Scientist: The target is S-adenosylhomocysteine hydrolase from Vibrionaceae: MLLDAFRALFWREFNSIHDGAAYFHVRPVTVKRWLDGSTPPNPMAEKLLIIKARGYLPNDLNWQGFKVNEARAVIITPDGREFAPRELEAFPLWRDQYHALKDRYGLIERPPVKPAAAPVTIYRGGKRKQPAPWIPTRDKMK

The starting nanobody, numbered sequentially, is: QVQLVESGGGLVQPGRSLRLSCAASGYDSEDYKNAWYRQAPGKQRELVASIAMHDLTDYADSVKGRFTISRDNGKNTVYLQMNSLKPEDTAVYYCNVNDRKYWGQGTQVTVSS

Co-folded model of the target and the binder:
Amino acid sequence: MLLDAFRALFWREFNSIHDGAAYFHVRPVTVKRWLDGSTPPNPMAEKLLIIKARGYLPNDLNWQGFKVNEARAVIITPDGREFAPRELEAFPLWRDQYHALKDRYGLIERPPVKPAAAPVTIYRGGKRKQPAPWIPTRDKMK
Amino acid sequence: QVQLVESGGGLVQPGRSLRLSCAASGYDSEDYKNAWYRQAPGKQRELVASIAMHDLTDYADSVKGRFTISRDNGKNTVYLQMNSLKPEDTAVYYCNVNDRKYWGQGTQVTVSS
């Protein structure tokens, strides 16, 4: 890649020569030479920098089992569902529309008051089947 | 051993200029992205400007065209030239070297009529 592009990506992703050197597993002077233009960057380092700047799925428990298929341009969930980038961009809008419809019509029960309280689900005999235990006081039983 | 000393703050009228300095010791500041942050009372600290090697600079939208960050590697010092100052620029200004997690004491800039 061009020197100015490498410099711009490098300083977007790192705050110091030393952080970059640690990431690429090279000495700091090597990174300085790449940034000065006296030595071309290692091609593997350029590829790593591009991947880092694109954003990748981190190796942590919150992302376990998620993967990217580059050919189909999708994120794949651990249970095999696929989401395109446009679907992910649209999701907050769809979620907002869902909440607006839920607030107005109620999907299972009457619409909640704004801000929406969670809908009360009426389970079998909840009001009459299992009354709350009464805790007696010294003065009287309730 | 590592120290950052801000200077150049003060009270000025709107439309005037100030130049802040951040003198660094105990490390070579040219190896790091250096930054100026500011914090107004009751607000969170926000990035104002940053400078990296080869004069790669970035600015907050609110200061673009008015503020200029620069560096003198011979003096290990970073500068913030603040022109056309507005009352909303009133804050304590801090210099920072992100990798070192060091902050100076800050320098007060007050812009008022």
């Amino acid at each position: 890649m061009l020197l100015d592009a490498f410099r711009a990506l490098f300083w977007r992703e790192f705050n110091s020569i030393h952080d970059g050197a640690a990431y690429f597993h090279v000495r700091p002077v090597t990174v300085k030479r790449w940034l000065d233009g006296s030595t071309p960057p290692n091609p593997m380092a350029e590829k790593l920098l591009i991947i880092k700047a694109r954003g990748y799925l981190p190796n942590d428990l919150n992302w376990q089992g998620f993967k990217v298929n580059e050919a189909r341009a999708v994120i794949i969930t651990p249970d095999g569902r696929e989401f395109a980038p446009r679907e992910l961009e649209a999701f907050p809008l769809w979620r907002d529309q869902y909440h607006a419809l839920k607030d107005r019509y109620g999907l299972i029960e009457r619409p909640p008051v704004k801000p929406a309280a969670a809908p009360v689900t009426i389970y079998r005999g909840g009001k009459r089947k299992q009354p709350a235990p009464w805790i007696p006081t010294r003065d009287k039983m309730k | 051993q590592v120290q950052l000393v801000e200077s150049g703050g003060g009270l000025v009228q709107p439309g005037r200029s100030l130049r802040l300095s951040c003198a660094a010791s105990g490390y070579d500041s040219e190896d790091y992205k250096n930054a100026w942050y500011r914090q107004a009372p009751g607000k969170q600290r926000e990035l104002v400007a940053s400078i990296a090697m080869h004069d790669l600079t970035d600015y907050a939208d609110s200061v673009k065209g008015r503020f200029t960050i620069s560096r003198d590697n011979g003096k290990n010092t970073v500068y913030l030239q603040m022109n056309s100052l507005k009352p909303e620029d009133t804050a304590v200004y801090y210099c920072n070297v992100n990798d070192r997690k060091y902050w100076g004491q800050g320098t007060q800039v007050t812009v008022s009529s």

All structures and outcomes here are computed predictions, untested by experiment.

Tell me whether D31Y with N98M and R100Y affects how the binder binds the target.

Colleague: It seems to: predicted binding weakens sharply. In the parent, D31 in CDR1 pairs backbones with target I17, hydrogen-bonds to H18 and forms a salt bridge with K32, while binder N98 and R100 in CDR3 make little or no contact. The variant has no reliable pose, so the cause is unclear.

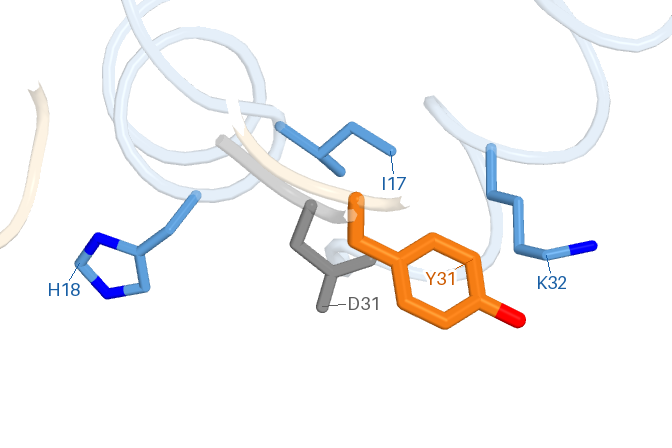
D31Y near target I17, H18 and K32, with the old side chain gray, the new one orange and target residues blue. Here and below, any dashes link polar atoms that lie close in one sampled model; only those that persist from model to model count as bonds in the text.

Scientist: Is L56M with D99G expected to increase affinity?

Colleague: No; little change is expected, and the parent stays. In CDR2, L56 rests against target W11, and methionine also reaches R7 and A8. Glycine at 99 gives up most of the contact with target N15. The effects may cancel, or both may be small.

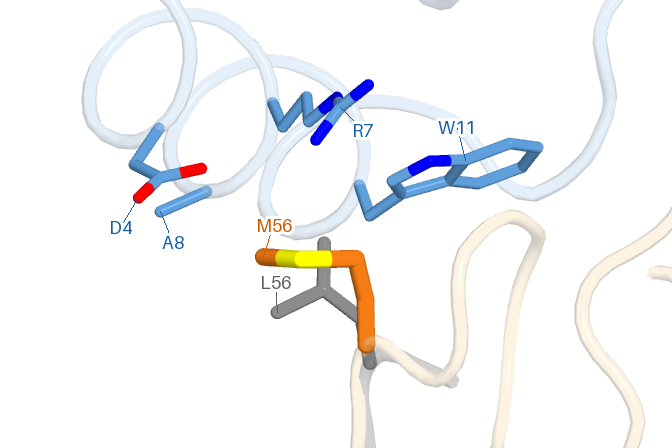
L56M beside target R7, A8 and W11.

Scientist: Explain whether the Y32W, H54F, D99N variant gains or loses affinity.

Colleague: It loses a great deal of predicted affinity and cannot be placed confidently. The parent's Y32 lies against target S16 and H18, its H54 hydrogen-bonds to target D36, and its D99 touches target N15. Phenylalanine cannot make that hydrogen bond and tryptophan may be too bulky, but neither is isolated.

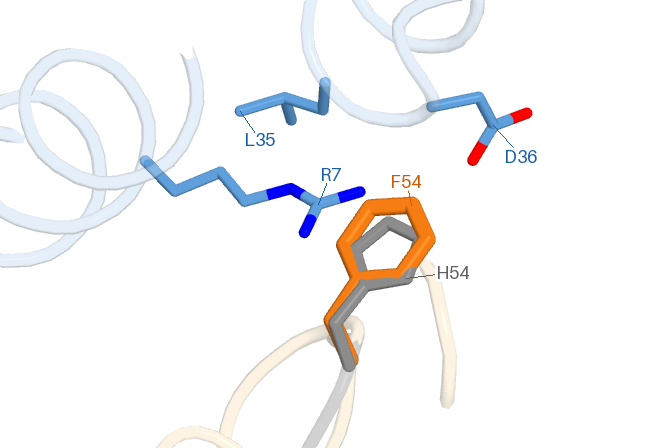
H54F overlaid on the parent's pose, near target R7, L35 and D36.

Scientist: Tell me whether D31G with L56R affects binding.

Colleague: It seems to: modelled binding weakens greatly, with no dependable pose. Glycine removes the side chain that engages target H18 and K32 and may loosen CDR1. Arginine puts a positive charge where leucine meets target W11, perhaps too near the target's R7.

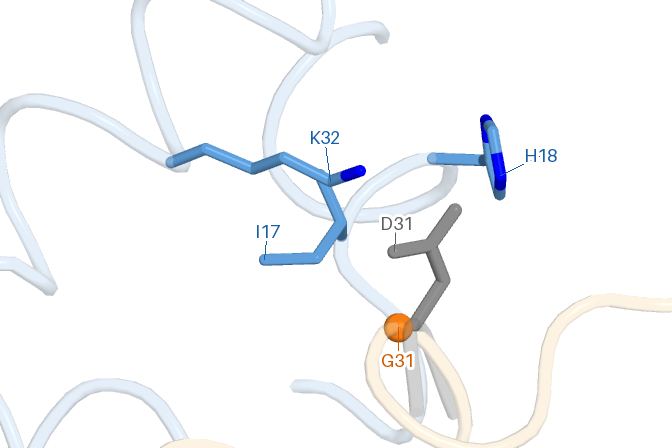
D31G overlaid on the parent's pose, near target I17, H18 and K32.

Scientist: Is E30D with D31Y expected to increase affinity?

Colleague: Yes, an increase is expected, and this becomes the parent. E30 has no lasting contact, but the shorter D30 takes over the salt bridge to target K32. Y31 keeps the backbone bond and spreads its ring across target I17, H18, P28 and K32. Adding packing while retaining the charge pair plausibly outweighs binder H54 losing its contacts with target L35 and D36.

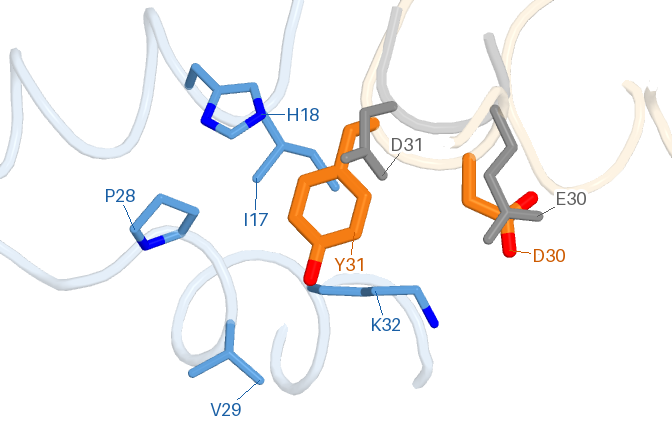
E30D and D31Y beside target I17, H18, P28 and K32.

Scientist: Explain whether the L56V, N98M variant gains or loses affinity against this parent.

Colleague: It gains predicted affinity, and both substitutions carry forward. The smaller valine stays against target W11 but leaves R7. N98 only grazes target N15, S16 and D19, whereas methionine settles against N15. That firmer packing may help, though either substitution could be responsible.

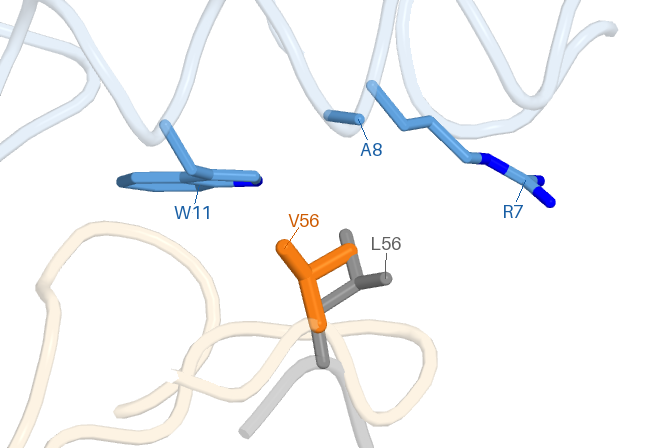
L56V beside target R7, A8 and W11.

Scientist: Tell me whether Y32N with A52V affects binding.

Colleague: It seems to: predicted binding falls steeply, and no convincing pose emerges. Binder Y32 lies along target S16 and H18, hydrogen-bonding to the latter, and binder A52 sits against target W11. Asparagine probably cannot cover the ring's surface, and branched valine may crowd the tryptophan.

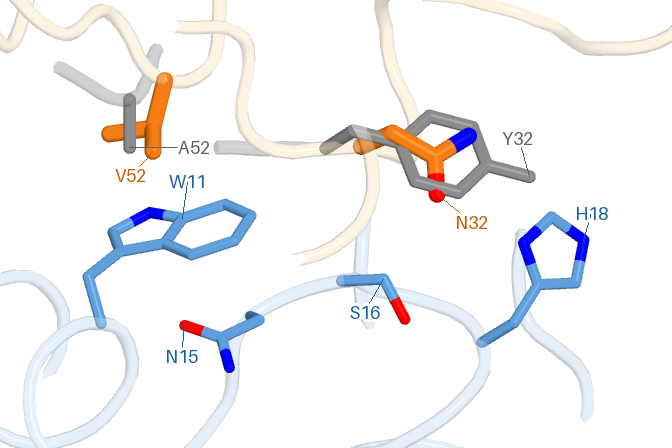
Y32N and A52V near target W11, S16 and H18.

Scientist: Are D30E, Y31N and Y32I together expected to increase affinity?

Colleague: No; a large decrease is expected. E30 retains the salt bridge to target K32, but N31 holds only target I17, losing H18, P28 and K32. I32 merely brushes target N15 and S16, with no bond to H18. Losing both aromatic rings is the likeliest explanation.

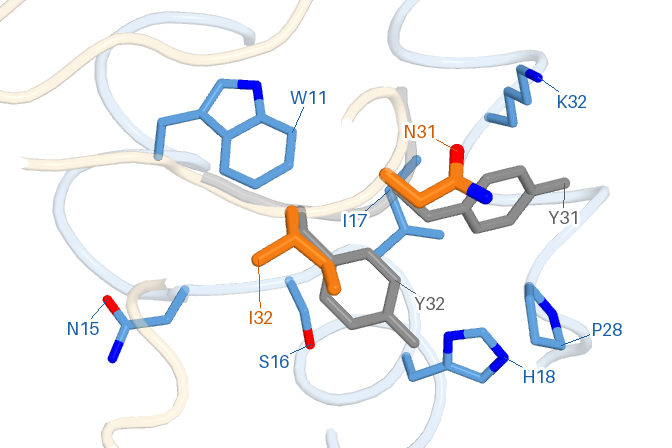
Y31N and Y32I near target S16, I17, H18, P28 and K32.

Scientist: Explain whether the Y31N, Y32N, M53W variant gains or loses affinity.

Colleague: It is predicted to lose heavily. M53 touches target W11 and L35, and tryptophan adds I17, K32 and D36. However, the tyrosines' packing disappears, as does that of binder D30, although N31 hydrogen-bonds to target I17 and K32. Broader CDR2 contact apparently cannot replace the CDR1 rings.

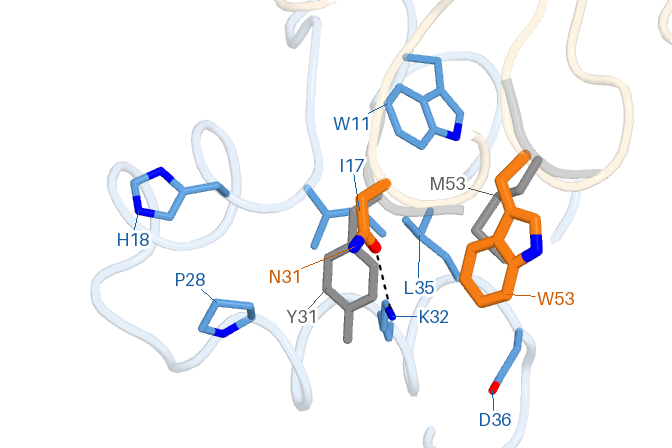
Y31N and M53W among target W11, I17, K32, L35 and D36.

Scientist: Tell me whether Y31N with A52L affects binding.

Colleague: It seems to: computed binding is much weaker. Without a trustworthy pose, I can only infer that removing the ring at 31 costs packing, and that leucine may not fit where alanine meets target W11.

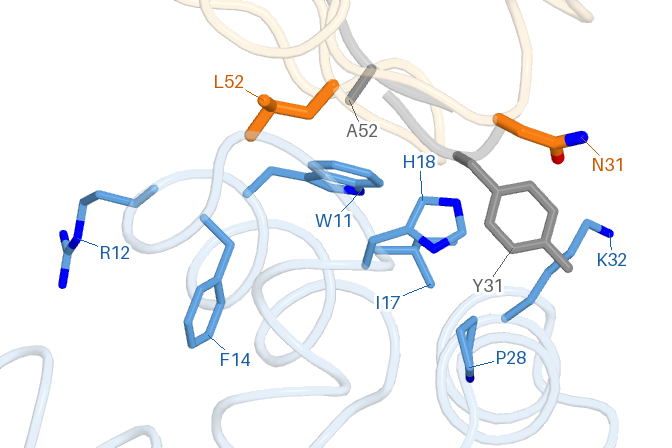
Y31N and A52L overlaid on the parent's pose, near target W11, I17, H18 and P28.

Scientist: Is D30E with Y31D expected to increase affinity?

Colleague: No; a decrease is expected. This restores the starting pair: D31 regains its bonds to target H18 and K32, while E30 disengages. The ring's packing goes, along with hydrogen bonds from binder Y32 to target H18 and binder H54 to target R7. New CDR2 contacts with target I17 and L35 seem insufficient to compensate.

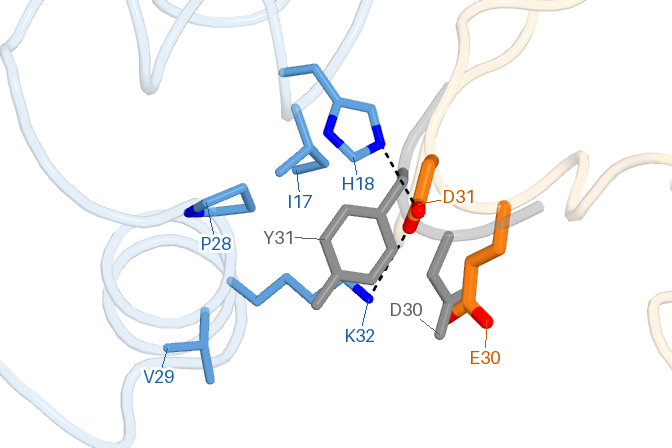
D30E and Y31D beside target I17, H18, P28 and K32.

Scientist: Explain whether the K33L, H54E variant gains or loses affinity.

Colleague: It loses substantially in the prediction, leaving its placement uncertain. Binder K33 packs against target W11 and N15 and hydrogen-bonds to both, and leucine has no polar tip to offer them. Glutamate at 54 might suit target R7 but be repelled by D36. Either could account for the loss.

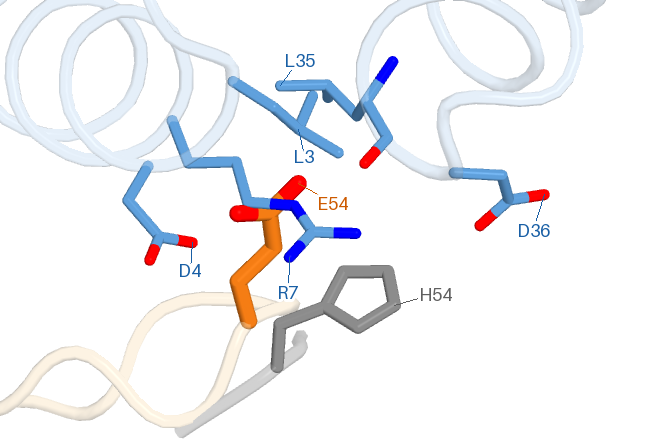
H54E overlaid on the parent's pose, near target R7, L35 and D36.

Scientist: Tell me whether M53S with R100Y and K101N affects binding.

Colleague: It seems to: predicted binding improves, and all three enter the parent. Serine stays against target W11 and adds a hydrogen bond to it, while binder H54 picks up the contact with target L35 that methionine leaves. Neither 100 nor 101 touches the target steadily, before or after. The new bond is a plausible cause, but removing two positive charges could also matter.

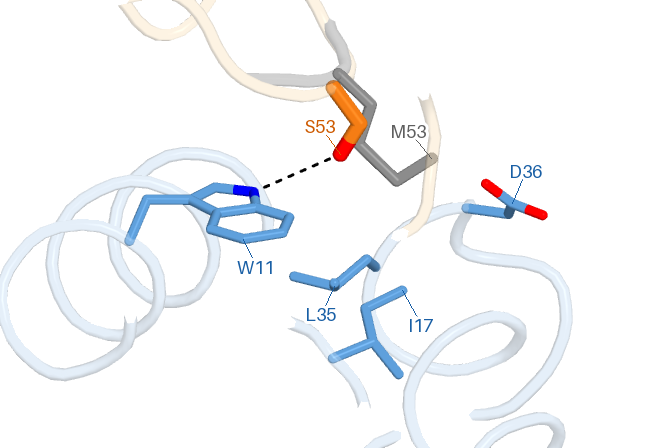
M53S near target W11, I17, L35 and D36.

Scientist: Is Y32T with K33T expected to increase affinity?

Colleague: No; a steep decrease is expected, with no credible pose. Short, branched threonine probably matches neither the tyrosine's reach to target H18 nor the lysine's span across target W11 and N15.

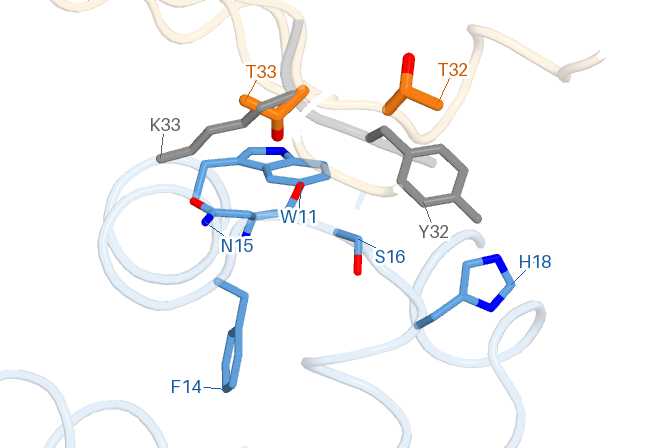
Y32T and K33T overlaid on the parent's pose, near target W11, N15, S16 and H18.

Scientist: Explain whether the D30Q, Y31I variant gains or loses affinity.

Colleague: It loses much of its predicted affinity, and its pose is unresolved. Glutamine removes the negative charge beside target K32. Isoleucine is hydrophobic, but may lack the flat, extended surface needed to cover target I17, H18 and P28.

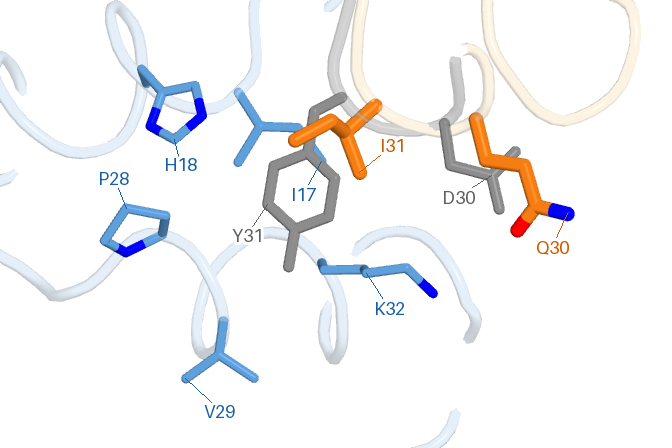
D30Q and Y31I overlaid on the parent's pose, near target I17, H18, P28 and K32.

Scientist: Which design comes out best overall?

Colleague: The one carrying E30D, D31Y, M53S, L56V, N98M, R100Y and K101N: QVQLVESGGGLVQPGRSLRLSCAASGYDSDYYKNAWYRQAPGKQRELVASIASHDVTDYADSVKGRFTISRDNGKNTVYLQMNSLKPEDTAVYYCNVMDYNYWGQGTQVTVSS

It is predicted to bind far better than the start, with moderate confidence in the interface. It includes D31Y, N98M and R100Y, the very trio that fares so poorly on the starting design. Context evidently matters, perhaps because D30 now supplies the charge that D31Y removes.

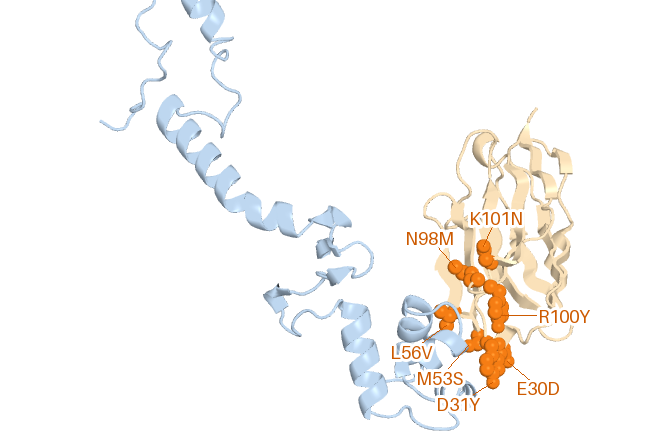
The whole final complex, with the target pale blue, the binder pale orange and side chains that differ from the start as orange spheres.

Scientist: So what does this target want from a binder?

Colleague: The predictions favor a CDR1 that pairs backbones with target N15 and I17. It should carry a short acidic residue at 30 near target K32, tyrosines at 31 and 32 around target H18, and lysine at 33 against target W11 and N15. In CDR2, they favor compact residues around target W11, namely A52, S53 and V56, with histidine at 54 bonding to target R7 and D36. CDR3 makes less contact, with M98 against target N15 and D99 against target S16.

They disfavor removing the CDR1 rings, the acidic charge or the lysine, enlarging 52, and putting phenylalanine or glutamate at 54. Those substitutions all come in combinations, so each individual warning remains an inference.